Shaping a minibinder for a bacterial amidase

A methionine in a short helix offers a flexible, greasy landmark on our target, a bacterial nicotinamidase-related amidase. Facing it is a helical minibinder of 68 residues.

Target sequence: MSNNSNTALLVMDMQTAMLGMIPEAATLTGKVAQAIESARSNNISVIYVVVGFRAGAPEISANNKGFMASKPMFANITPAEFTAIHPSVAPQENECVVVKRRVSAFTGSDLEVVLRAFQIQHLVLTGIATSGVVLSTLREAADKDYRITVLGDGCADREEEVHQFLNTRIFPRQADVVTVEEWIAGV

Starting binder: MKKFKDMTPQEAVEFLASDEKFFRRFMSVYSGLFGDDDDDDEEFDSLSDEDKEDLKEKVKDAFLNLFQ

Backbone model:
């Protein structure tokens, strides 16, 4: 069942604009870069996901308290500047970059078109935040019958306690949770 | 002017958004975005370390909604 051609490594929300505010960003990007290099060497698709909006963020709904807090900042940053992926984990030209519009990687994006075209059955999740895009995408992917692996040290959250709780108590119900090193050893 | 520590995250983001040069300097310092060409802004650079940290924390709270 599991084979590398049906597996995709999702590198999620690793955007320069947001990573600089994460205290241990260099450690995280180092781990994700190792996973990316291994995926490329082993015929595992690397698919990037970014959150983004049209200029001025008209897609942000007044009903969405969470996203509304950030809306004014889009007056001074272009979509290209906001969605720029951090150089330490940069995509290659042949690797897809998917734009999502909410927390889940599936929401407002063509992720499922890409996954179907590549015949992906197994998602390997990395990125920020553990309680944000990782949790939301994991829940939706499980309901869509994907096999799921989470690279625990390839994800980060502002609150370490939340990160640990999700990785030890919640994610294992629907996914395999491993370190980047363990994952690399098994590919 | 209201102190940054007393602002809501929304108020801090609106303050930051009101001046493009200040915004770009802030983002250059804390995110590495925009590069050296946008790294001089006398108003931002004259803030005390406490004020800079207070503003950063308020803006970080707003950004967490994009992560969560």
């Amino acid at each position: 069942m599991s084979n590398n051609s049906n597996t995709a490594l999702l590198v999620m929300d690793m955007q320069t604009a947001m990573l600089g505010m994460i205290p241990e960003a260099a450690t995280l990007t180092g781990k994700v870069a190792q996973a990316i290099e291994s995926a490329r060497s082993n015929n595992i698709s690397v698919i990037y996901v970014v959150v983004g909006f049209r200029a001025g963020a008209p897609e942000i709904s007044a009903n969405n308290k969470g996203f509304m807090a950030s809306k004014p900042m889009f007056a001074n940053i272009t979509p290209a500047e906001f969605t720029a992926i951090h150089p330490s984990v940069a995509p290659q030209e042949n690797e897809c970059v998917v734009v999502k519009r909410r927390v889940s990687a599936f929401t407002g994006s063509d992720l499922e078109v890409v996954l179907r075209a590549f015949q992906i059955q197994h998602l390997v999740l990395t990125g920020i935040a553990t309680s944000g895009v990782v949790l939301s995408t994991l829940r939706e992917a499980a309901d869509k019958d994907y096999r799921i692996t989470v690279l625990g040290d390839g994800c980060a959250d502002r609150e370490e306690e939340v990160h640990q709780f999700l990785n030890t108590r919640i994610f294992p119900r629907q996914a395999d949770v491993v370190t980047v090193e363990e994952w690399i050893a098994g590919v | 002017m209201k102190k940054f520590k007393d602002m809501t995250p929304q108020e801090a983001v609106e303050f930051l958004a009101s001046d493009e040069k200040f915004f770009r300097r802030f983002m250059s310092v804390y995110s590495g975005l925009f590069g050296d060409d946008d790294d001089d802004d006398e108003e931002f650079d004259s803030l005390s370390d406490e004020d800079k940290e207070d503003l950063k924390e308020k803006v970080k709270d707003a950004f967490l909604n994009l992560f969560q």

That methionine is target M21, initially touched by binder F26, K60 and F63. Nothing here is measured: structures and outcomes alike are computed predictions. Each mutant edits the binder and is compared with the baseline, the best design so far.

1. Q: What do A62H and F67L do? Binder A62 has no steady contact, while F67 meets target M18, I22, I128 and A129.

A: Predicted binding is essentially unchanged, and the baseline stays. H62 reaches target A69 and S70, while L67 keeps much of the old footprint and adds backbone hydrogen bonds. Gains and losses may cancel.

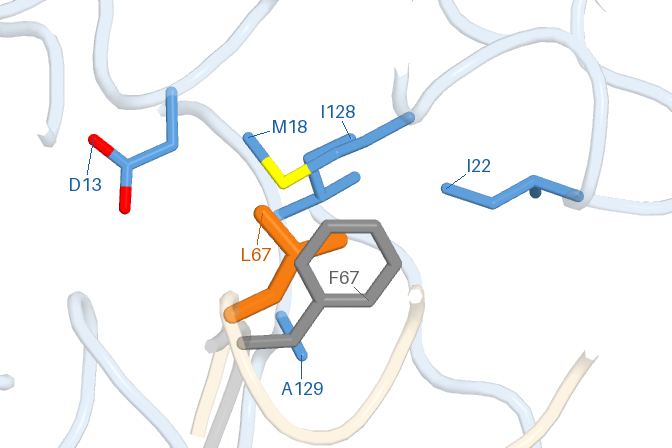
Binder F67L, old side chain gray and new orange, with target M18, I22, I128 and A129 in blue. Each close-up shows one of several predicted models, with close polar atoms joined by dashes; only those that persist from model to model count as bonds in the text.

2. Q: How do V13S and L64W fare? Binder V13 rests against target P72 and M73, and L64 grazes target R158.

A: This mutant scores above the baseline and replaces it. S13 keeps its neighbours and hydrogen-bonds to the backbone of target A69. W64 spreads across target M18, I22, A129 and R158. Either the added bond or the broad ring could account for the gain.

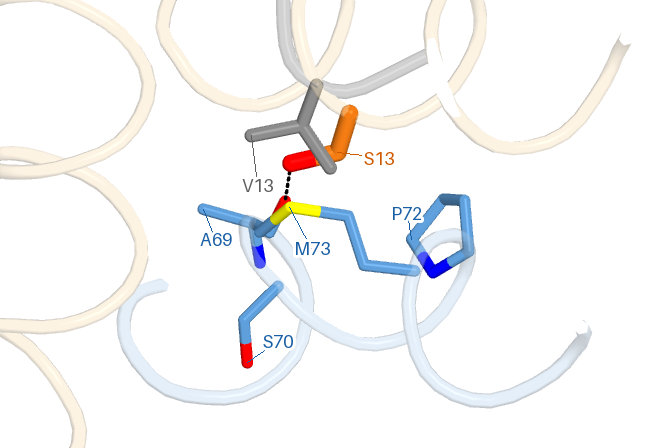
Binder V13S beside target A69, S70, P72 and M73.

3. Q: What about K56F and K60F? Binder K56 skims target M21, while K60 leans on it near the like-charged target R158.

A: Predicted binding is improved, and both edits carry forward. Both rings touch target M21, and F60 also meets M18, I22 and R158. The pair probably covers nonpolar surface better while removing a charge repulsion.

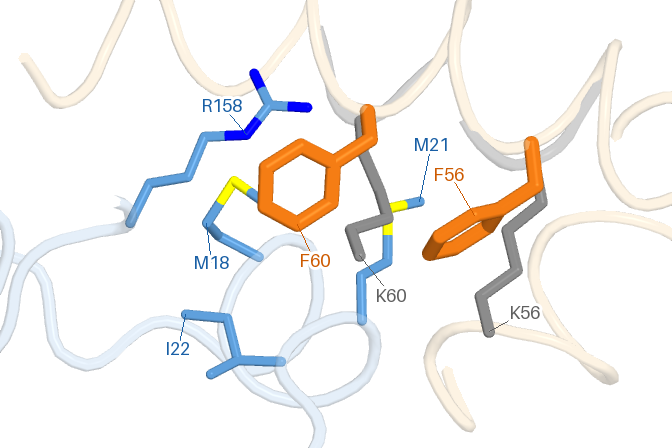
Binder K56F and K60F with target M18, M21, I22 and R158.

4. Q: What follows from F23L and F60Y? Binder F23 contacts target M73, N76 and I77, and F60 contacts target M18, M21, I22 and R158.

A: The mutant is inferior by the score. L23 loses target M73, whereas Y60 keeps the same partners. The shorter reach at 23 or the cost of burying a hydroxyl at 60 may be responsible.

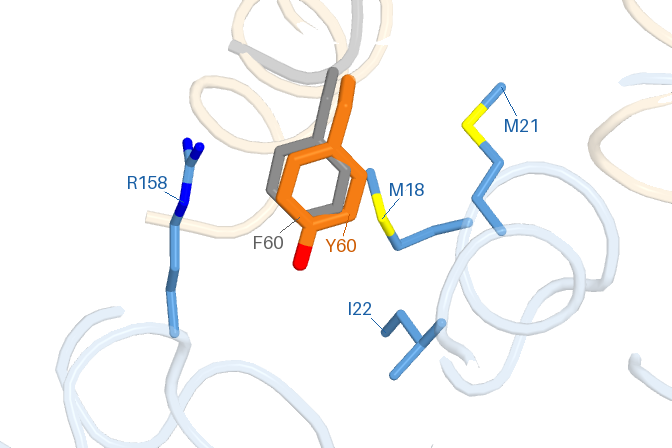
Binder F60Y with target M18, M21, I22 and R158.

5. Q: How about E14Y and F67M? Binder E14 touches target P72. F67 now sits among target D13, Q15, M18, V51, F82 and I128.

A: Predicted binding is sharply reduced. Y14 still touches target P72, but M67 retains only M18 and I128 of that pocket. A flexible chain probably fills the space less well than a ring.

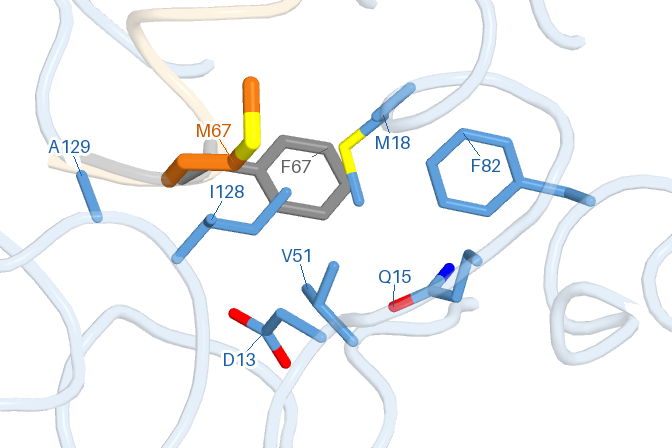
Binder F67M amid target D13, Q15, M18, V51, F82 and I128.

6. Q: What happens with W64M and N65G? Binder W64 covers target M18, A129, D157 and R158, and N65 hydrogen-bonds to the backbone of target G66.

A: The pair scores far below the baseline. M64 finds no steady contact, and G65 loses the hydrogen bond. Glycine may also loosen the binder's fourth helix, where both sit.

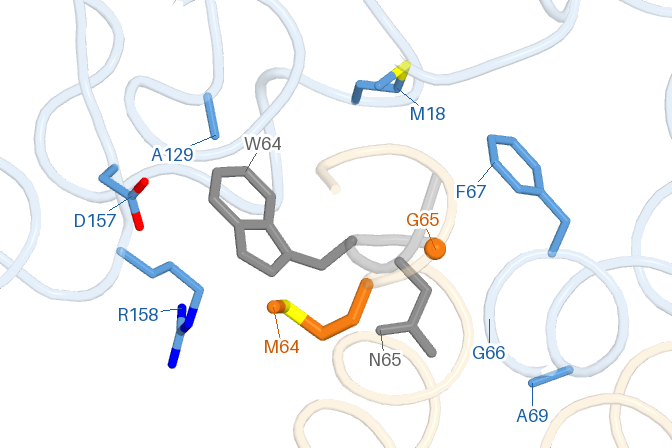
Binder W64M and N65G near target M18, G66, A129, D157 and R158.

7. Q: Where do F60L and L66Y lead? Binder F60 spans the patch around target M21, while L66 nestles among target F53, F67, S70, F74 and F82.

A: They are predicted to be very damaging. L60 gives up target M18 and I22, and Y66 trades target F74 for V51. Lost coverage could explain this, as could a bulky, polar-tipped ring in an oily pocket.

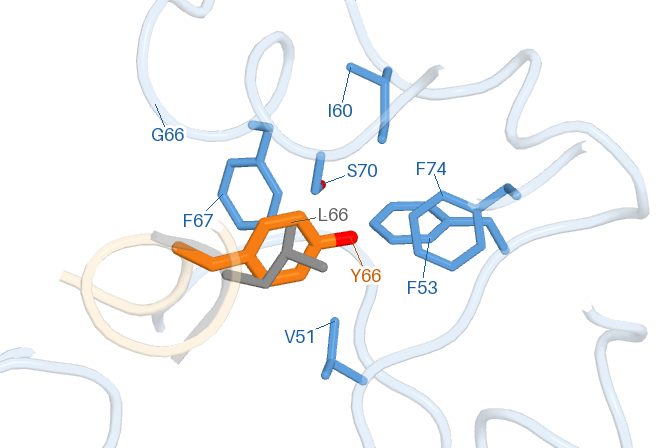
Binder L66Y among target V51, F53, F67, S70 and F74.

8. Q: What comes of F26I and L33F? Binder F26 brushes target M21, and L33, in a loop, touches target T16 and I77.

A: By the score, this mutant is far inferior. I26 has no steady contact, while F33 adds target A17 and E81 as binder S31 loses A17. These contacts do not readily explain so large a drop.

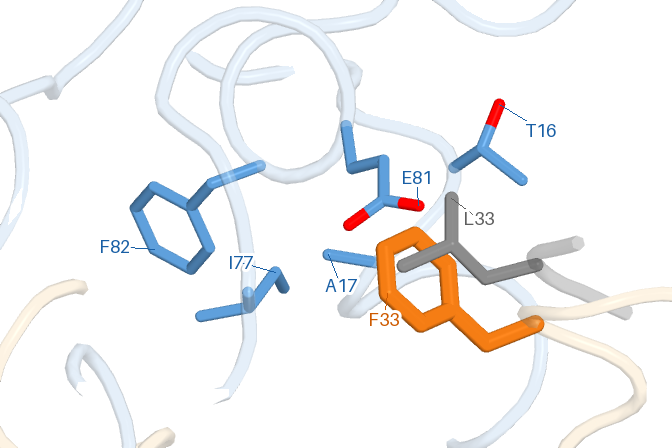
Binder L33F beside target T16, A17, I77 and E81.

9. Q: What is the effect of R24K and L66Q? Binder R24 forms a salt bridge with target E81, and L66 occupies the target's phenylalanine-lined pocket.

A: Predicted binding is greatly reduced. K24 keeps the charge but loses the bridge, and Q66 touches only target G66 and F67. A polar amide is probably a poor match for those aromatic walls.

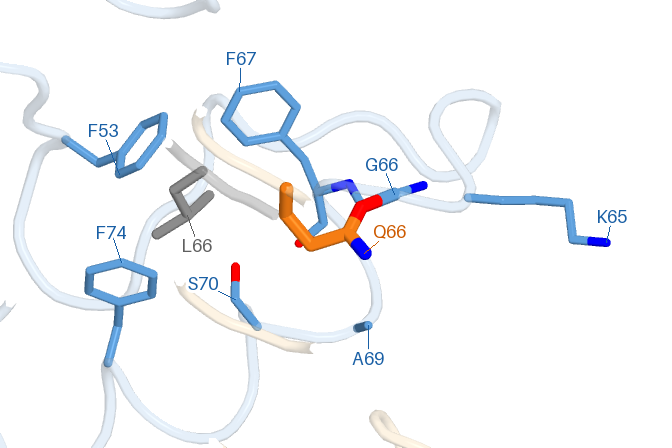
Binder L66Q with target F53, G66, F67, S70 and F74.

10. Q: How does F67L fare alongside E14V? Binder E14 touches target P72, and F67 reaches into the pocket containing target V51 and F82.

A: This mutant scores below the baseline. V14 keeps target P72, but L67 loses Q15, V51, F82 and a backbone hydrogen bond to A129. Leucine may cost more than in mutant 1 because phenylalanine is better seated in this baseline, though the accompanying edit also differs.

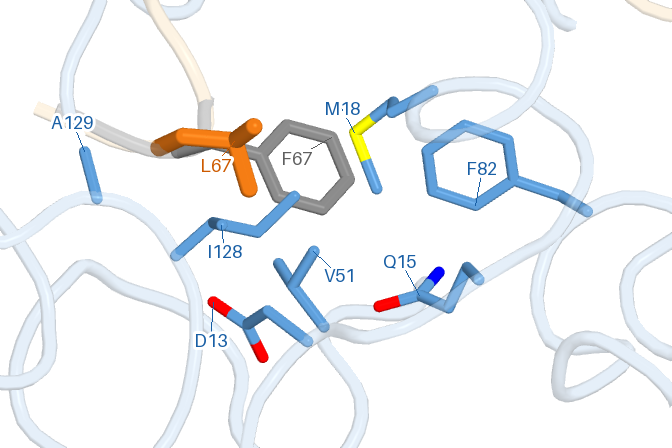
Binder F67L amid target Q15, M18, V51, F82, I128 and A129.

11. Q: What do Y30G and W64T bring? Binder Y30 lightly touches target G20 and M21, while W64 stretches from target M18 to R158.

A: The combination is predicted to be highly damaging. G30 only skims target G20, and T64 has no steady partner. As in mutant 6, a smaller residue seems unable to match tryptophan's reach, though both mutants also put glycine in a helix.

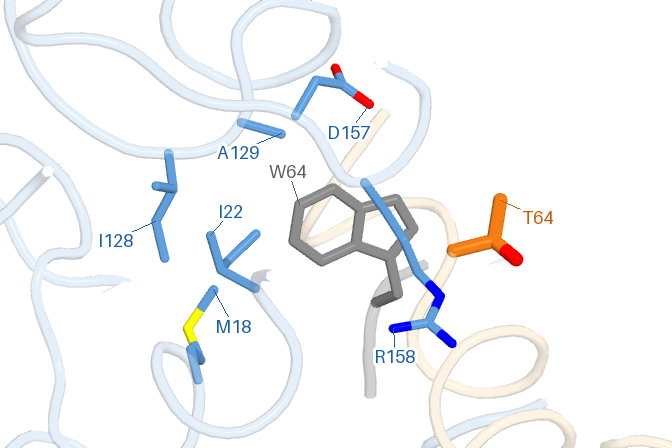
Binder W64T near target M18, A129, D157 and R158.

12. Q: And A17Q with S31G? Binder A17 touches target P72 and makes a backbone hydrogen bond to N76. Binder S31 lies against target A17, G20 and M21.

A: Predicted binding is reduced. Q17 keeps the bond but swaps target P72 for A75, and G31 makes only faint contact. Binder S13 and L16 lose their hydrogen bonds to the target, suggesting that the first helix shifts.

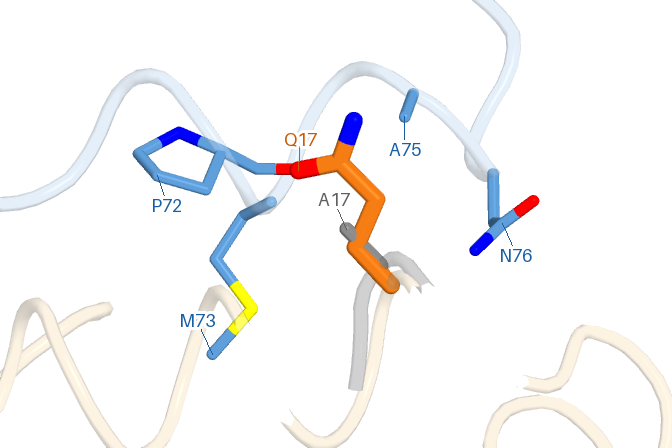
Binder A17Q beside target P72, M73, A75 and N76.

13. Q: What results from F23N and F60V? Binder F23 lies against target M73, N76 and I77, and F60 covers the patch around target M21.

A: The mutant scores far below the baseline. N23 hydrogen-bonds to target N76 but sheds the ring's packing, and V60 loses target M18 and I22. The new bond probably cannot repay the lost nonpolar contact.

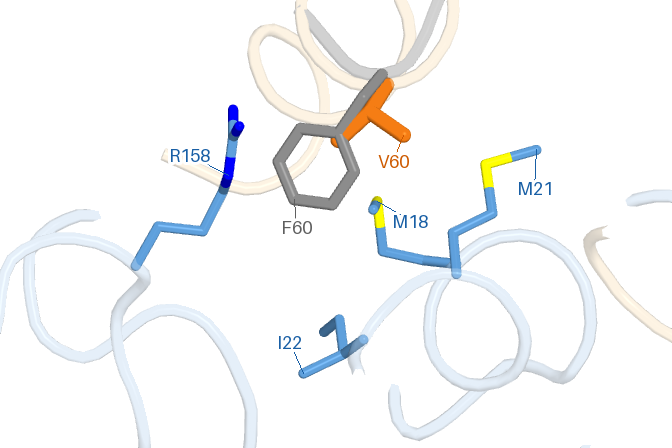
Binder F60V with target M18, M21, I22 and R158.

14. Q: How do N65V and F67W compare? Binder N65 hydrogen-bonds to the backbone of target G66, and F67 fills the pocket beside target M18.

A: They are far inferior by the score. V65 touches target G66 without the bond. W67 packs only against target M18, and its backbone bond moves from A129 to G132. Tryptophan may be too large to seat here.

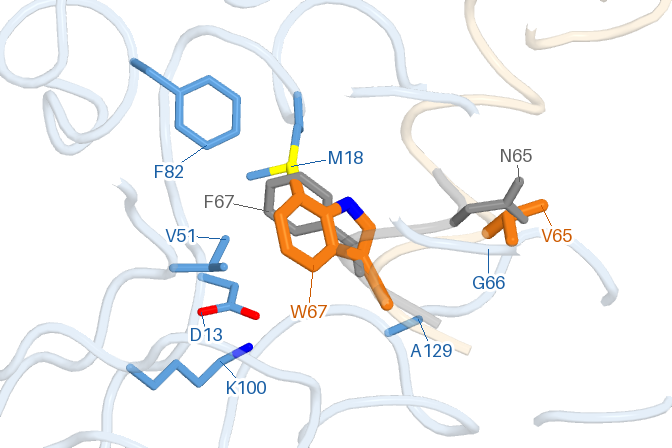
Binder N65V and F67W near target M18, V51, G66, F82 and A129.

15. Q: What about Q10L and F63L? Binder Q10 touches target A69, and F63 meets target M21, M73 and F82.

A: The pair is predicted to be advantageous and joins the baseline. L10 adds target P72, while L63 keeps both methionines and lets go of F82. Leucine may suit the nonpolar surface facing position 10, or ease the fit at 63.

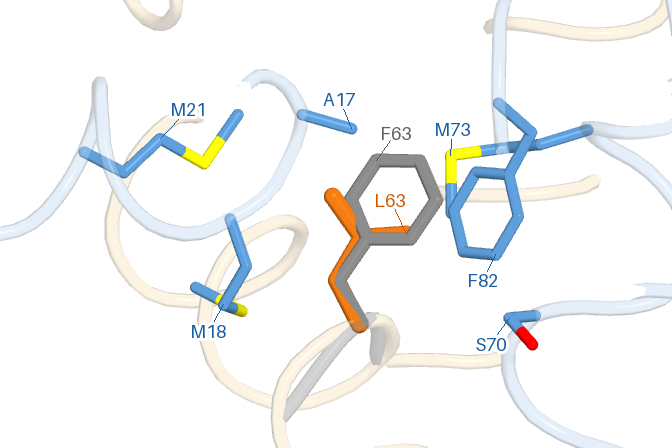
Binder F63L among target M18, M21, M73 and F82.

16. Q: What happens with L33Y and L66A? Binder L33 now touches target T16 and A17, and L66 remains in its aromatic pocket.

A: Predicted binding is steeply reduced. Y33 gains a hydrogen bond to the backbone of target E81, but A66 reaches only target F67. Alanine probably leaves much of the pocket empty, although a ring at 33 also features in mutant 8's drop.

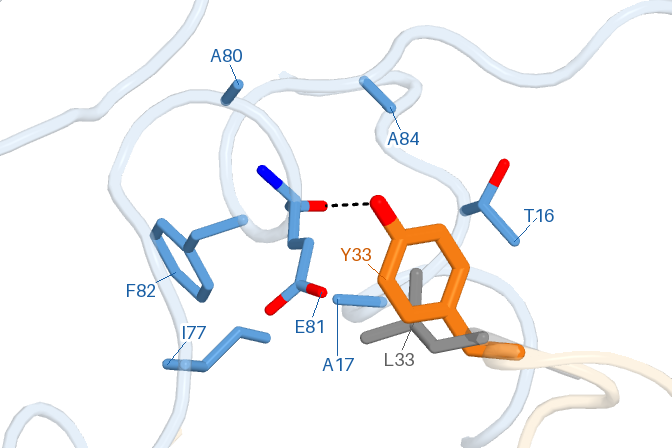
Binder L33Y beside target T16, A17, I77 and E81.

17. Q: Where do E20P and V59I land? Binder E20 touches target N76, and V59 touches target M73.

A: They score about level with the baseline, which stays. P20 and I59 keep the same partners, which may explain the tie. The salt bridge from binder R24 to target E81 disappears without an evident net cost.

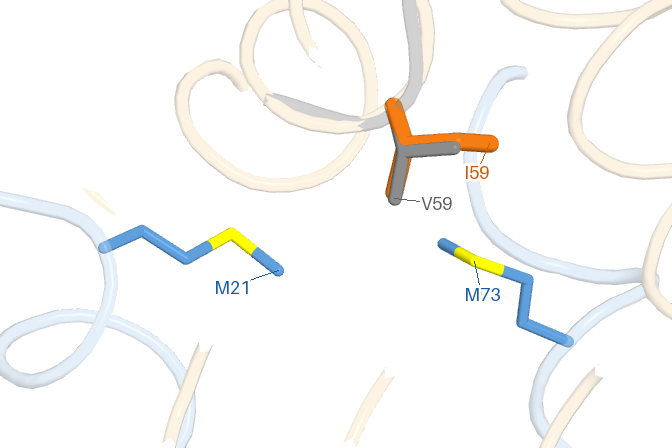
Binder V59I with target M21 and M73.

18. Q: What do F23H and F34Y do? Binder F23 contacts target M73, N76 and I77, and the loop residue F34 contacts target I77 and E81.

A: The edits are predicted to be tolerated, with no clear gain, and are not kept. H23 retains its neighbours and hydrogen-bonds to target N76, while Y34 loses I77. Histidine's ring seems to preserve packing that leucine and asparagine do not.

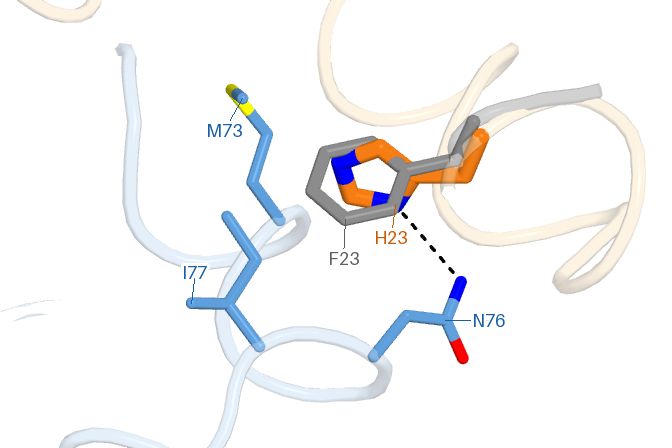
Binder F23H beside target M73, N76 and I77.

The best design is mutant 15, which scores far above the start and has a confidently predicted interface. It carries Q10L, V13S, K56F, K60F, F63L and L64W.

Final binder: MKKFKDMTPLEASEFLASDEKFFRRFMSVYSGLFGDDDDDDEEFDSLSDEDKEDLFEKVFDALWNLFQ

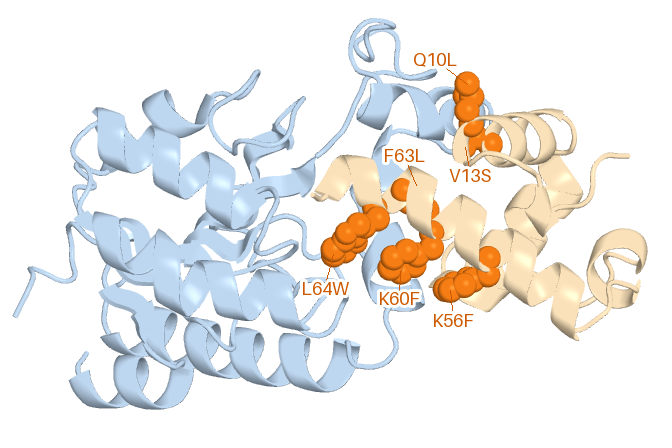
The final complex, with the target pale blue, the binder pale orange and side chains that differ from the start as orange spheres.

What does this target want? Because edits come in pairs, preferences at single positions are inferences. The predictions favor a largely hydrophobic face on the binder's fourth helix: phenylalanines at 56 and 60 over target M21, tryptophan at 64 reaching from target M18 to R158, leucine at 66 in the aromatic pocket, and phenylalanine at 67 against target V51, F82 and I128. Leucine suffices at 63.

Around that core, they favor leucine at binder position 10, a ring at 23, and small polar side chains at 13 and 65 that hydrogen-bond to the target's backbone. They argue against lysine or smaller aliphatic residues at 60, shrinking 64, a polar, tiny or bulky residue at 66, and methionine or tryptophan at 67. Rings at 33 and new glycines in the binder's helices also appear only in mutants whose predicted binding is reduced.